Engineer: Let's start with the two sequences.
Target, an ArsR family transcriptional regulator from Halomicrobium: MATQDRGERPNGFGDELERRRFVLHETRLDVLHQILAQPDGVLSVEELLYRNPDETEANLRYHVDELVDRGIVEKIPVPRAKSVDDPPTTFYAVTGEGIALLRAVSMYEEAAVWRSVYEQMERTDRIEAIENLETRPDVDYESRGATAQD
Starting binder, a 65-residue minibinder: MSRRERRRREQLEKLFKKAPVLWEKITRIYREYHKKHGHISAEVAEARATYIYLKFIRTQLHHIR

The predicted pose of the binder on its target:
């Protein structure tokens, strides 16, 4: 009934604000944009460290793990590739929920800017080899809501 | 000048030849985005463009030894 529904603000509203604030943290937002900027939409921790040389590995992993724990990023284990020494065996992708959060804070379309930037990035031989690993997961971003909207 | 120093200078020159073109591309994308959607002010768009551009340049400089 209108009286009971009116005037009540459950913690769900506050939780929504907290999730939006969480994703707007500088390091976490950059990680999300960097993953989405990759043509196949996935990155390993090594590739993220290359893009964030001022971050320690411990701090970067902390933020990635926080994104995974909140369902914003998906952790995808893969078989060990044989073409590269000590290859990444885990890749990270943005979930449909993560895309929806970025849209809610008007930060999703910025991924296209990051893509234009990272197309110009100089790669070491190792980074290029990782980017071309046969074991990289195939993620269906269209099913996650990555199609053009608005 | 050593071979290492020559290589570093060549990498820097390559980076700074790309930089103005990249800046122009970033700002054009943000102008088009602002025009279509209008929910980001021109000041916010410029700040974001500047942040992304400078982060990229700083990252590339870090990898040029």
């Amino acid at each position: 009934m209108a009286t009971q529904d009116r005037g009540e603000r459950p913690n769900g509203f506050g939780d929504e604000l907290e999730r939006r604030r969480f994703v707007l943290h500088e390091t976490r937002l950059d990680v999300l944009h960097q993953i989405l900027a990759q043509p196949d939409g996935v990155l390993s921790v090594e590739e993220l460290l290359y893009r964030n040389p001022d971050e320690t590995e411990a701090n970067l992993r902390y933020h990635v793990d926080e994104l995974v724990d909140r369902g914003i990023v998906e952790k995808i284990p893969v078989p060990r590739a044989k073409s590269v020494d000590d290859p990444p065996t885990t890749f990270y992708a943005v979930t449909g929920e993560g895309i929806a959060l970025l849209r809610a804070v008007s930060m999703y379309e910025e991924a296209a800017v990051w893509r234009s930037v990272y197309e110009q990035m100089e790669r070491t031989d190792r980074i290029e080899a990782i980017e071309n690993l046969e074991t990289r997961p195939d993620v269906d971003y269209e099913s996650r809501g990555a199609t053009a909207q608005d | 000048m050593s071979r290492r120093e020559r290589r570093r200078r060549e990498q820097l020159e390559k980076l700074f030849k790309k930089a103005p073109v990249l800046w122009e591309k970033i700002t054009r994308i943000y102008r088009e985005y602002h025009k279509k959607h209008g929910h980001i002010s021109a000041e916010v768009a410029e700040a974001r463009a500047t942040y992304i551009y400078l982060k990229f340049i700083r990252t590339q400089l870090h990898h040029i030894r």
Where does the binder sit?

Analyst: Two binder helices lie against a helical face of the target. That face has a greasy strip, V113, W114 and V117, edged by acidic residues: E26, D30, E109, E110, E119 and E122. Loop residues N52, P53 and D54 extend it. In the starting model, helix 1 of the binder places L22, I26 and I29 on the strip, with K18 near E122 and Y30 on E110. Helix 2 brings R48 to E110, Y51 to E26 and D30, and K55 to D30. Every structure here is a computed model, and every verdict on binding is read from such models, not from measurement.

Engineer: The starting design is the first template. Take F56→M/T59→I, both in helix 2. If that were the only difference, would binding remain the same?

Analyst: No, it would decrease, by prediction. The template's F56 rests on V117, Q120 and M121 of the target; M56 swaps Q120 for W114. I59 keeps T59's contacts with R51 and P53 and adds Y50 and M121. The contacts alone don't explain the loss. The template stays.

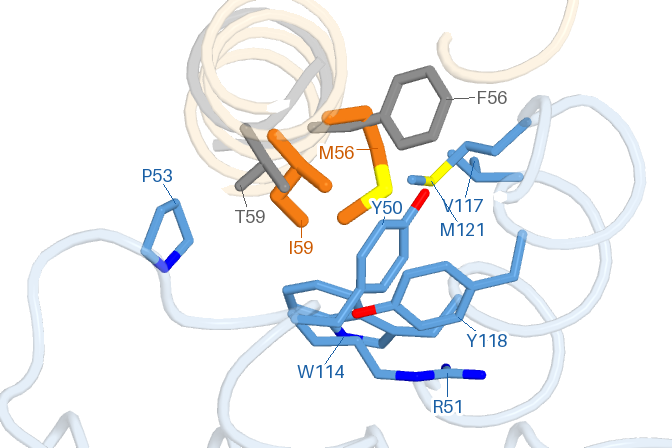
Close-up of T59→I/F56→M, old side chains gray and new ones orange, with target residues Y50, R51, P53, W114, V117, Y118 and M121 in blue. Throughout, dashed lines are the polar contacts of just the one model drawn; some don't hold up in repeat predictions, and the text doesn't count them.

Engineer: What verdict would you give K18→Q/Y51→P for binding the target?

Analyst: Unfavourable; predicted binding goes down sharply. K18 has a salt bridge with target E122 and a hydrogen bond to the backbone of Q120, while Q18 only grazes Q120. Y51 hydrogen-bonds to E26 and D30 and lies against W114; P51 touches nothing steadily. Proline fits poorly inside a helix, which probably adds to the damage. The template is unchanged.

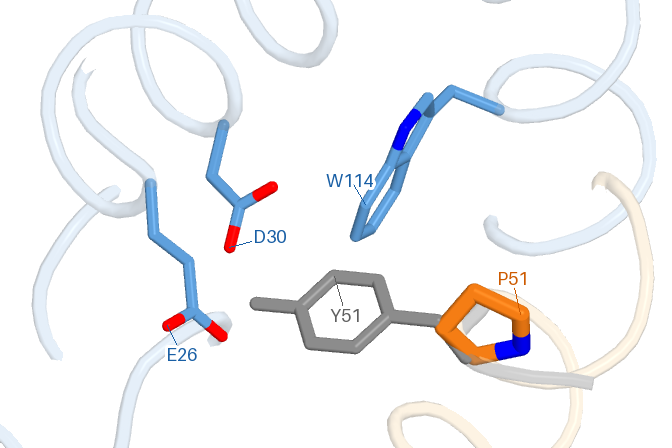
Close-up of Y51→P with target residues E26, D30 and W114.

Engineer: Does K14→G/F56→L do anything to binding at all?

Analyst: Yes, the prediction is that it weakens it. K14, in helix 1, has only a marginal contact with target E122, and G14 has none. L56 still meets V117 and M121 but gives up Q120. Leucine is smaller than phenylalanine, so it may fill the site less well, though the two substitutions aren't separated. Neither is kept.

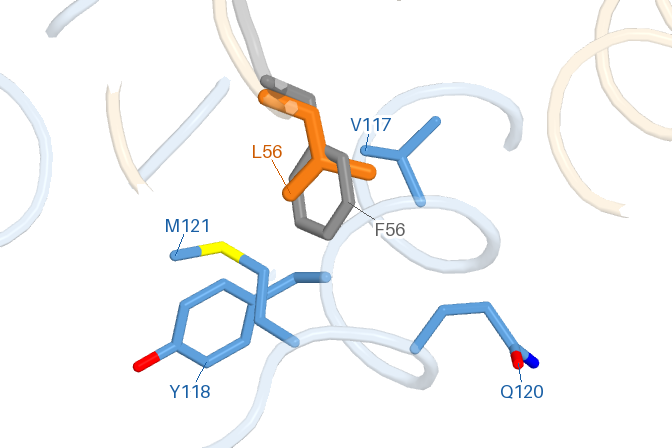
Close-up of F56→L with target residues V117, Y118, Q120 and M121.

Engineer: If K14→L/K55→I were the only difference from the template, would binding remain the same?

Analyst: No, the models have it decreasing. L14 is as marginal near E122 as K14 was. At 55, in helix 2, the lysine's salt bridge with target D30 and hydrogen bond to N52 both vanish, leaving I55 against W114 alone. An uncharged side chain can't answer D30's charge, a likely part of the loss. The template holds.

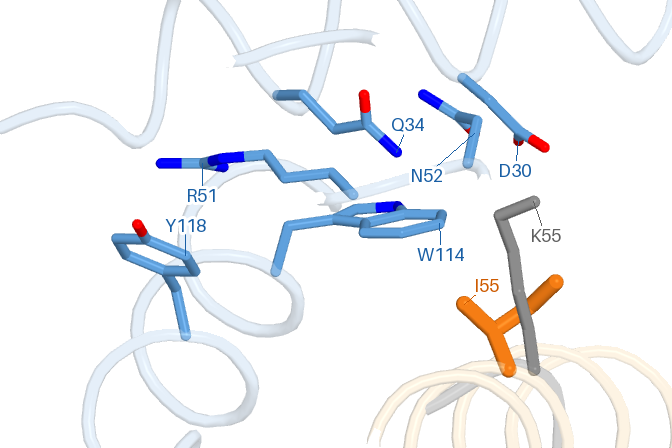
Close-up of K55→I with target residues D30, Q34, R51, N52, W114 and Y118.

Engineer: What verdict for Y30→L/Y33→L/Y51→L?

Analyst: Unfavourable; binding is predicted to go down. L30 still covers E110 and V113 but loses the tyrosine's hydrogen bond to E110. L33 stays on E109. L51 drops all of Y51's contacts with E26, D30 and W114. Leucine can't hydrogen-bond through its side chain, which probably matters beside these acids, but the mutant doesn't say which position costs most. All three tyrosines remain.

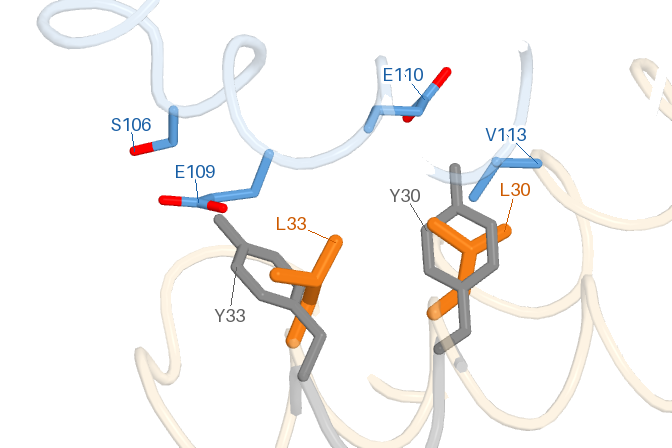
Close-up of Y30→L/Y33→L with target residues S106, E109, E110 and V113.

Engineer: Does K25→S/R48→K/Y51→L do anything to binding?

Analyst: Yes, it weakens it severely, as predicted. The model can't place this mutant reliably, so its new contacts are unreadable. In the template, K25 lies on target S116, R48 pairs with E110 and touches M107, and Y51 engages E26 and D30. Three contact residues change together, so the blame can't be divided. The template stays as it was.

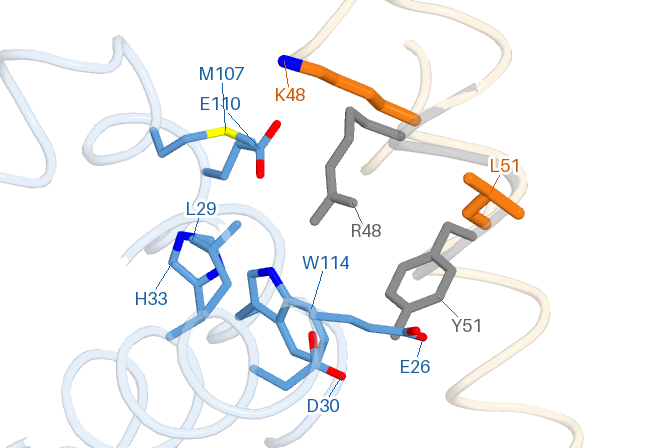
Close-up of R48→K/Y51→L with target residues E26, L29, D30, H33, M107, E110 and W114.

Engineer: Next, K14→R/S41→P/H62→Y, in helix 1, the loop and helix 2. Would binding remain the same?

Analyst: No, it would increase, by prediction. R14 forms a salt bridge with target E122, where K14 made only slight contact. P41, like S41, touches nothing, and Y62 stays on P53 as H62 did. The new charge pairing is the likeliest contributor, though it isn't isolated. All three substitutions enter the template.

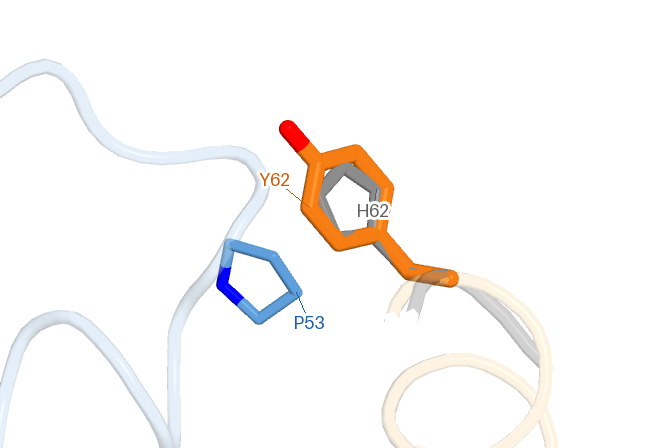
Close-up of H62→Y with target residue P53.

Engineer: On that new template, what verdict for K36→I/H63→Y?

Analyst: Neutral; predicted binding is flat. Position 36, late in helix 1, has no steady contact either way. Y63 reproduces H63's packing on target Y50 and its hydrogen bond to that residue's backbone, which fits the flat result. Neither substitution is carried forward.

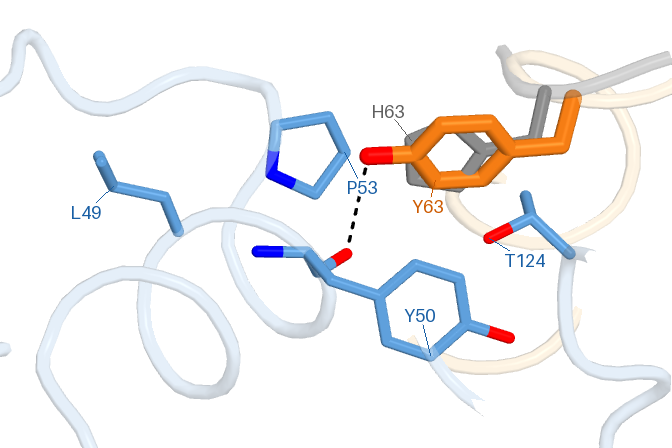
Close-up of H63→Y with target residues L49, Y50, P53 and T124.

Engineer: Does K18→R/K36→I do anything to binding?

Analyst: Yes, the prediction is that it strengthens it. The contacts don't make the reason obvious: R18 merely brushes Q120 in this model, without K18's salt bridge to E122, and I36 touches nothing steadily. Nearby, L22 gains S116 and Q120 and I29 gains A112, while I26 loses V117 and Y51 loses W114. Both substitutions join the template.

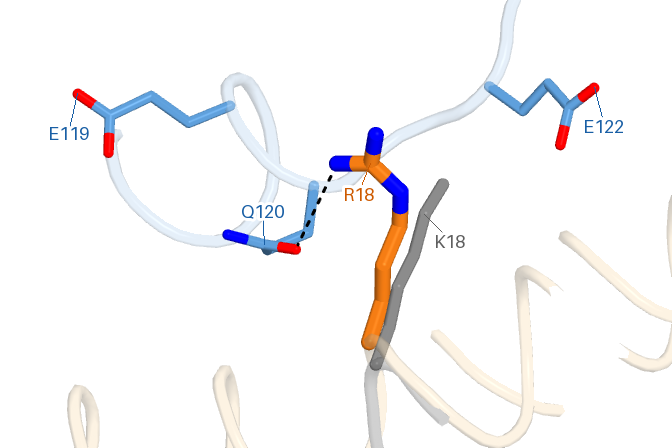
Close-up of K18→R with target residues E119, Q120 and E122.

Engineer: If I29→V/Y33→Q/Y62→M were the only difference from this template, would binding remain the same?

Analyst: Yes, it is expected to remain about the same. V29 keeps A112 and V113. Q33 stays on E109 and adds a hydrogen bond to its backbone. M62 keeps P53 and reaches D54. With the old contacts all preserved, a flat result is reasonable. The template doesn't change.

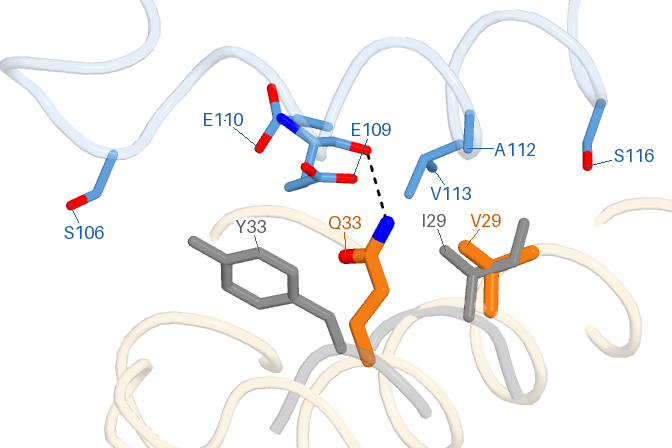
Close-up of I29→V/Y33→Q with target residues S106, E109, E110, A112, V113 and S116.

Engineer: What verdict for R18→K/K25→A/H63→Y?

Analyst: Unfavourable; predicted binding drops a long way. K18 regains a hydrogen bond to the backbone of Q120, and Y63 keeps H63's contacts with Y50 while adding P53. A25 is the clear loser: the template's K25 lies on S116 and pairs with E119, and alanine has no charge to do so. That is the likeliest cause, not a proven one. All three revert.

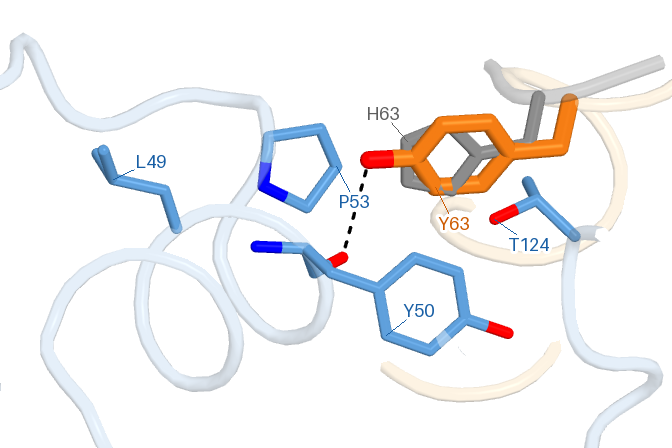
Close-up of H63→Y with target residues L49, Y50, P53 and T124.

Engineer: Does V21→I/Y30→F/Y33→I, all in helix 1, do anything to binding?

Analyst: Yes, it weakens it in the prediction. F30 loses Y30's hydrogen bond to E110 and its packing on E110 and V113. I33 moves from E109 onto E110 and V113, while position 21 has little contact before or after. R14 also loses its salt bridge with E122. Phenylalanine lacks tyrosine's hydroxyl, a plausible part of the cost. The template stands.

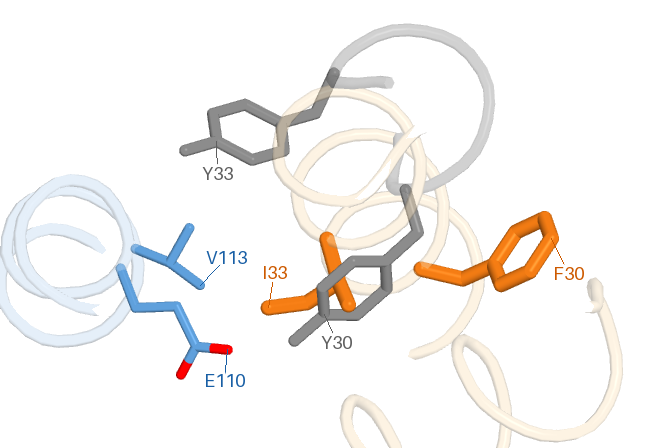
Close-up of Y33→I/Y30→F, the old binder laid onto the new pose, with target residues E110 and V113.

Engineer: Now Y33→I/T59→V. Would binding remain the same?

Analyst: No, it would increase, by prediction. I33 covers E109 and E110, where Y33 met only E109. V59 keeps T59's contacts with R51 and P53. Elsewhere, R18 now pairs with E122, and H37 gains S106 and a hydrogen bond to E109. These added contacts fit the gain, but neither substitution is isolated. Both go into the template.

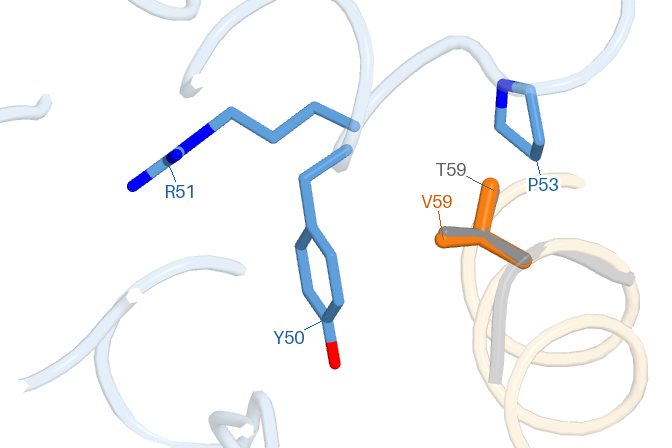
Close-up of T59→V with target residues Y50, R51 and P53.

Engineer: What verdict for R18→W/I52→M?

Analyst: Unfavourable; binding is predicted to go down heavily. W18 only skims Q120, losing R18's hydrogen bond to that residue's backbone and its salt bridge with E122. M52 holds the same V113 and W114 as I52. Tryptophan carries no charge to meet E122, so position 18 looks the likelier culprit. Neither is kept.

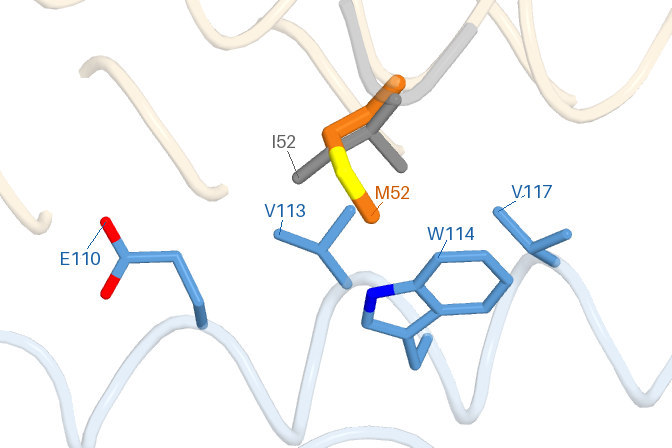
Close-up of I52→M with target residues E110, V113, W114 and V117.

Engineer: Does R48→H/Q60→Y, both in helix 2, do anything to binding?

Analyst: Yes, it weakens it greatly, according to the prediction. No trustworthy placement comes out, so only the old contacts can be described: R48 pairs with E110 and touches M107, and Q60 rests on M121 with a hydrogen bond to the backbone of E122. Histidine is a weaker positive partner than arginine, a possible factor. The template is untouched.

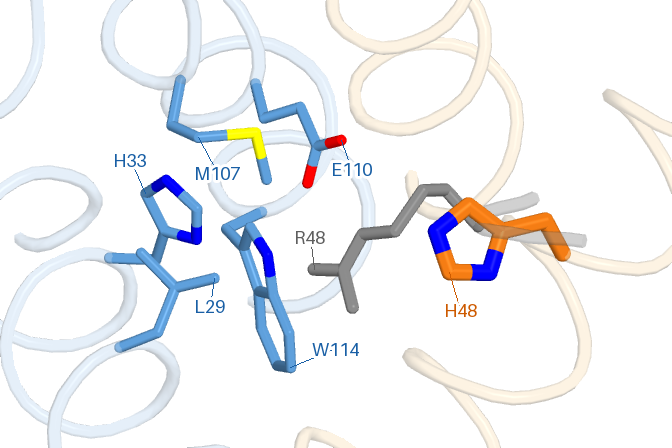
Close-up of R48→H, the mutant laid onto the earlier design's pose, with target residues L29, H33, M107, E110 and W114.

Engineer: If R18→N/H63→I were the only difference, would binding remain the same?

Analyst: No, it would decrease in the models. N18 barely meets Q120 and loses the salt bridge with E122. I63 still packs against Y50 but loses H63's hydrogen bond to its backbone. Both replacements give up polar or charged contacts, which likely hurts. R18 and H63 stay.

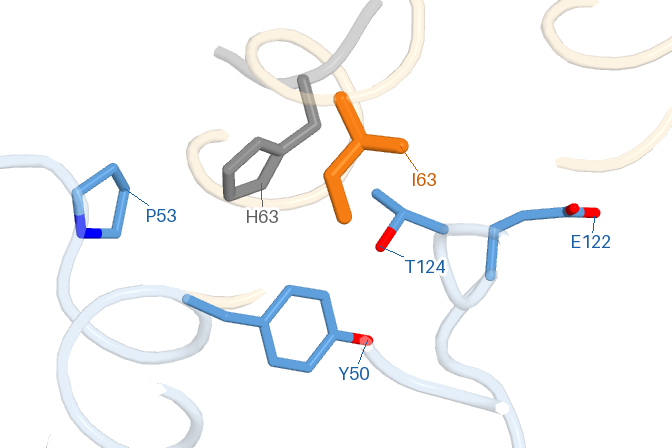
Close-up of H63→I with target residues Y50, P53, E122 and T124.

Engineer: And what verdict for R14→K/I36→N?

Analyst: Unfavourable; predicted binding goes down. K14 keeps the salt bridge with E122, so that contact doesn't explain the loss. N36 loses I36's slight touch on E109, and H37 beside it loses S106 and E109. The change at 36 may therefore be to blame, but the pair isn't separated. The template remains.

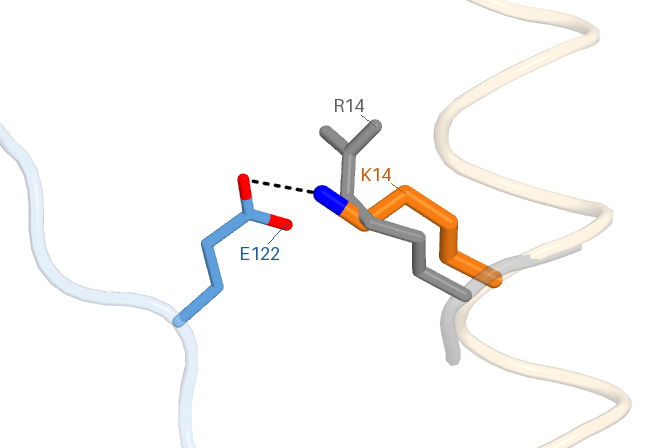
Close-up of R14→K with target residue E122.

Engineer: Which design finishes best?

Analyst: The template from Y33→I/T59→V, which also carries K14→R/S41→P/H62→Y and K18→R/K36→I. It is predicted to bind far better than the starting design, with a confident modelled interface.
Final binder: MSRRERRRREQLERLFKRAPVLWEKITRIYREIHKIHGHIPAEVAEARATYIYLKFIRVQLYHIR

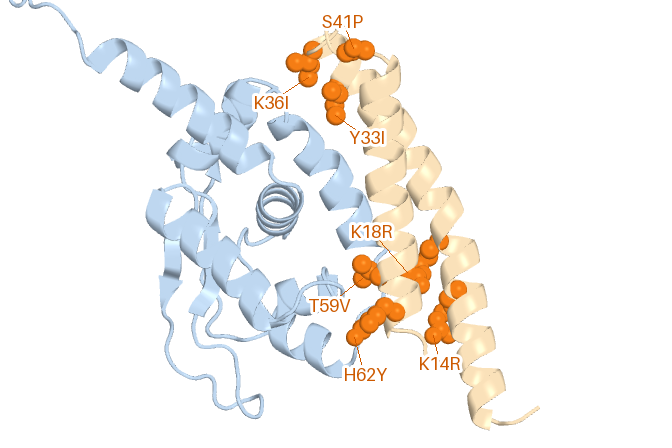
The whole final complex, target pale blue and binder pale orange, with side chains that differ from the start as orange spheres.

Engineer: So what does this target want from a binder?

Analyst: The predictions favor positive charge against its acidic rim. Arginine suits 14 and 18, facing E122; K25 faces E119, R48 faces E110 and K55 faces D30. Every mutant that removes charge at one of these positions is predicted to bind worse, though always alongside another substitution. Even lysine appears only in losing mutants when it replaces arginine at 14, 18 or 48.

Keep tyrosine at 30 and 51, where it can both pack and hydrogen-bond beside E110, E26 and D30. Keep greasy side chains at 22, 26, 29 and 52 for the V113, W114 and V117 strip; valine at 29 sits in a flat mutant. F56 is best left alone, since methionine and leucine both come with losses.

The edges are more forgiving. Isoleucine at 33 appears in one gain and one loss, and glutamine there in a flat result. Valine at 59 and tyrosine at 62 come with gains, and isoleucine at 36 with a gain and a flat result. At 63, histidine's hydrogen bond to Y50 seems worth keeping; tyrosine retains it, isoleucine doesn't.

Avoid proline at 51, uncharged replacements along the acidic rim, and changing several contact residues at once. Whether any of these designs really binds is still unknown.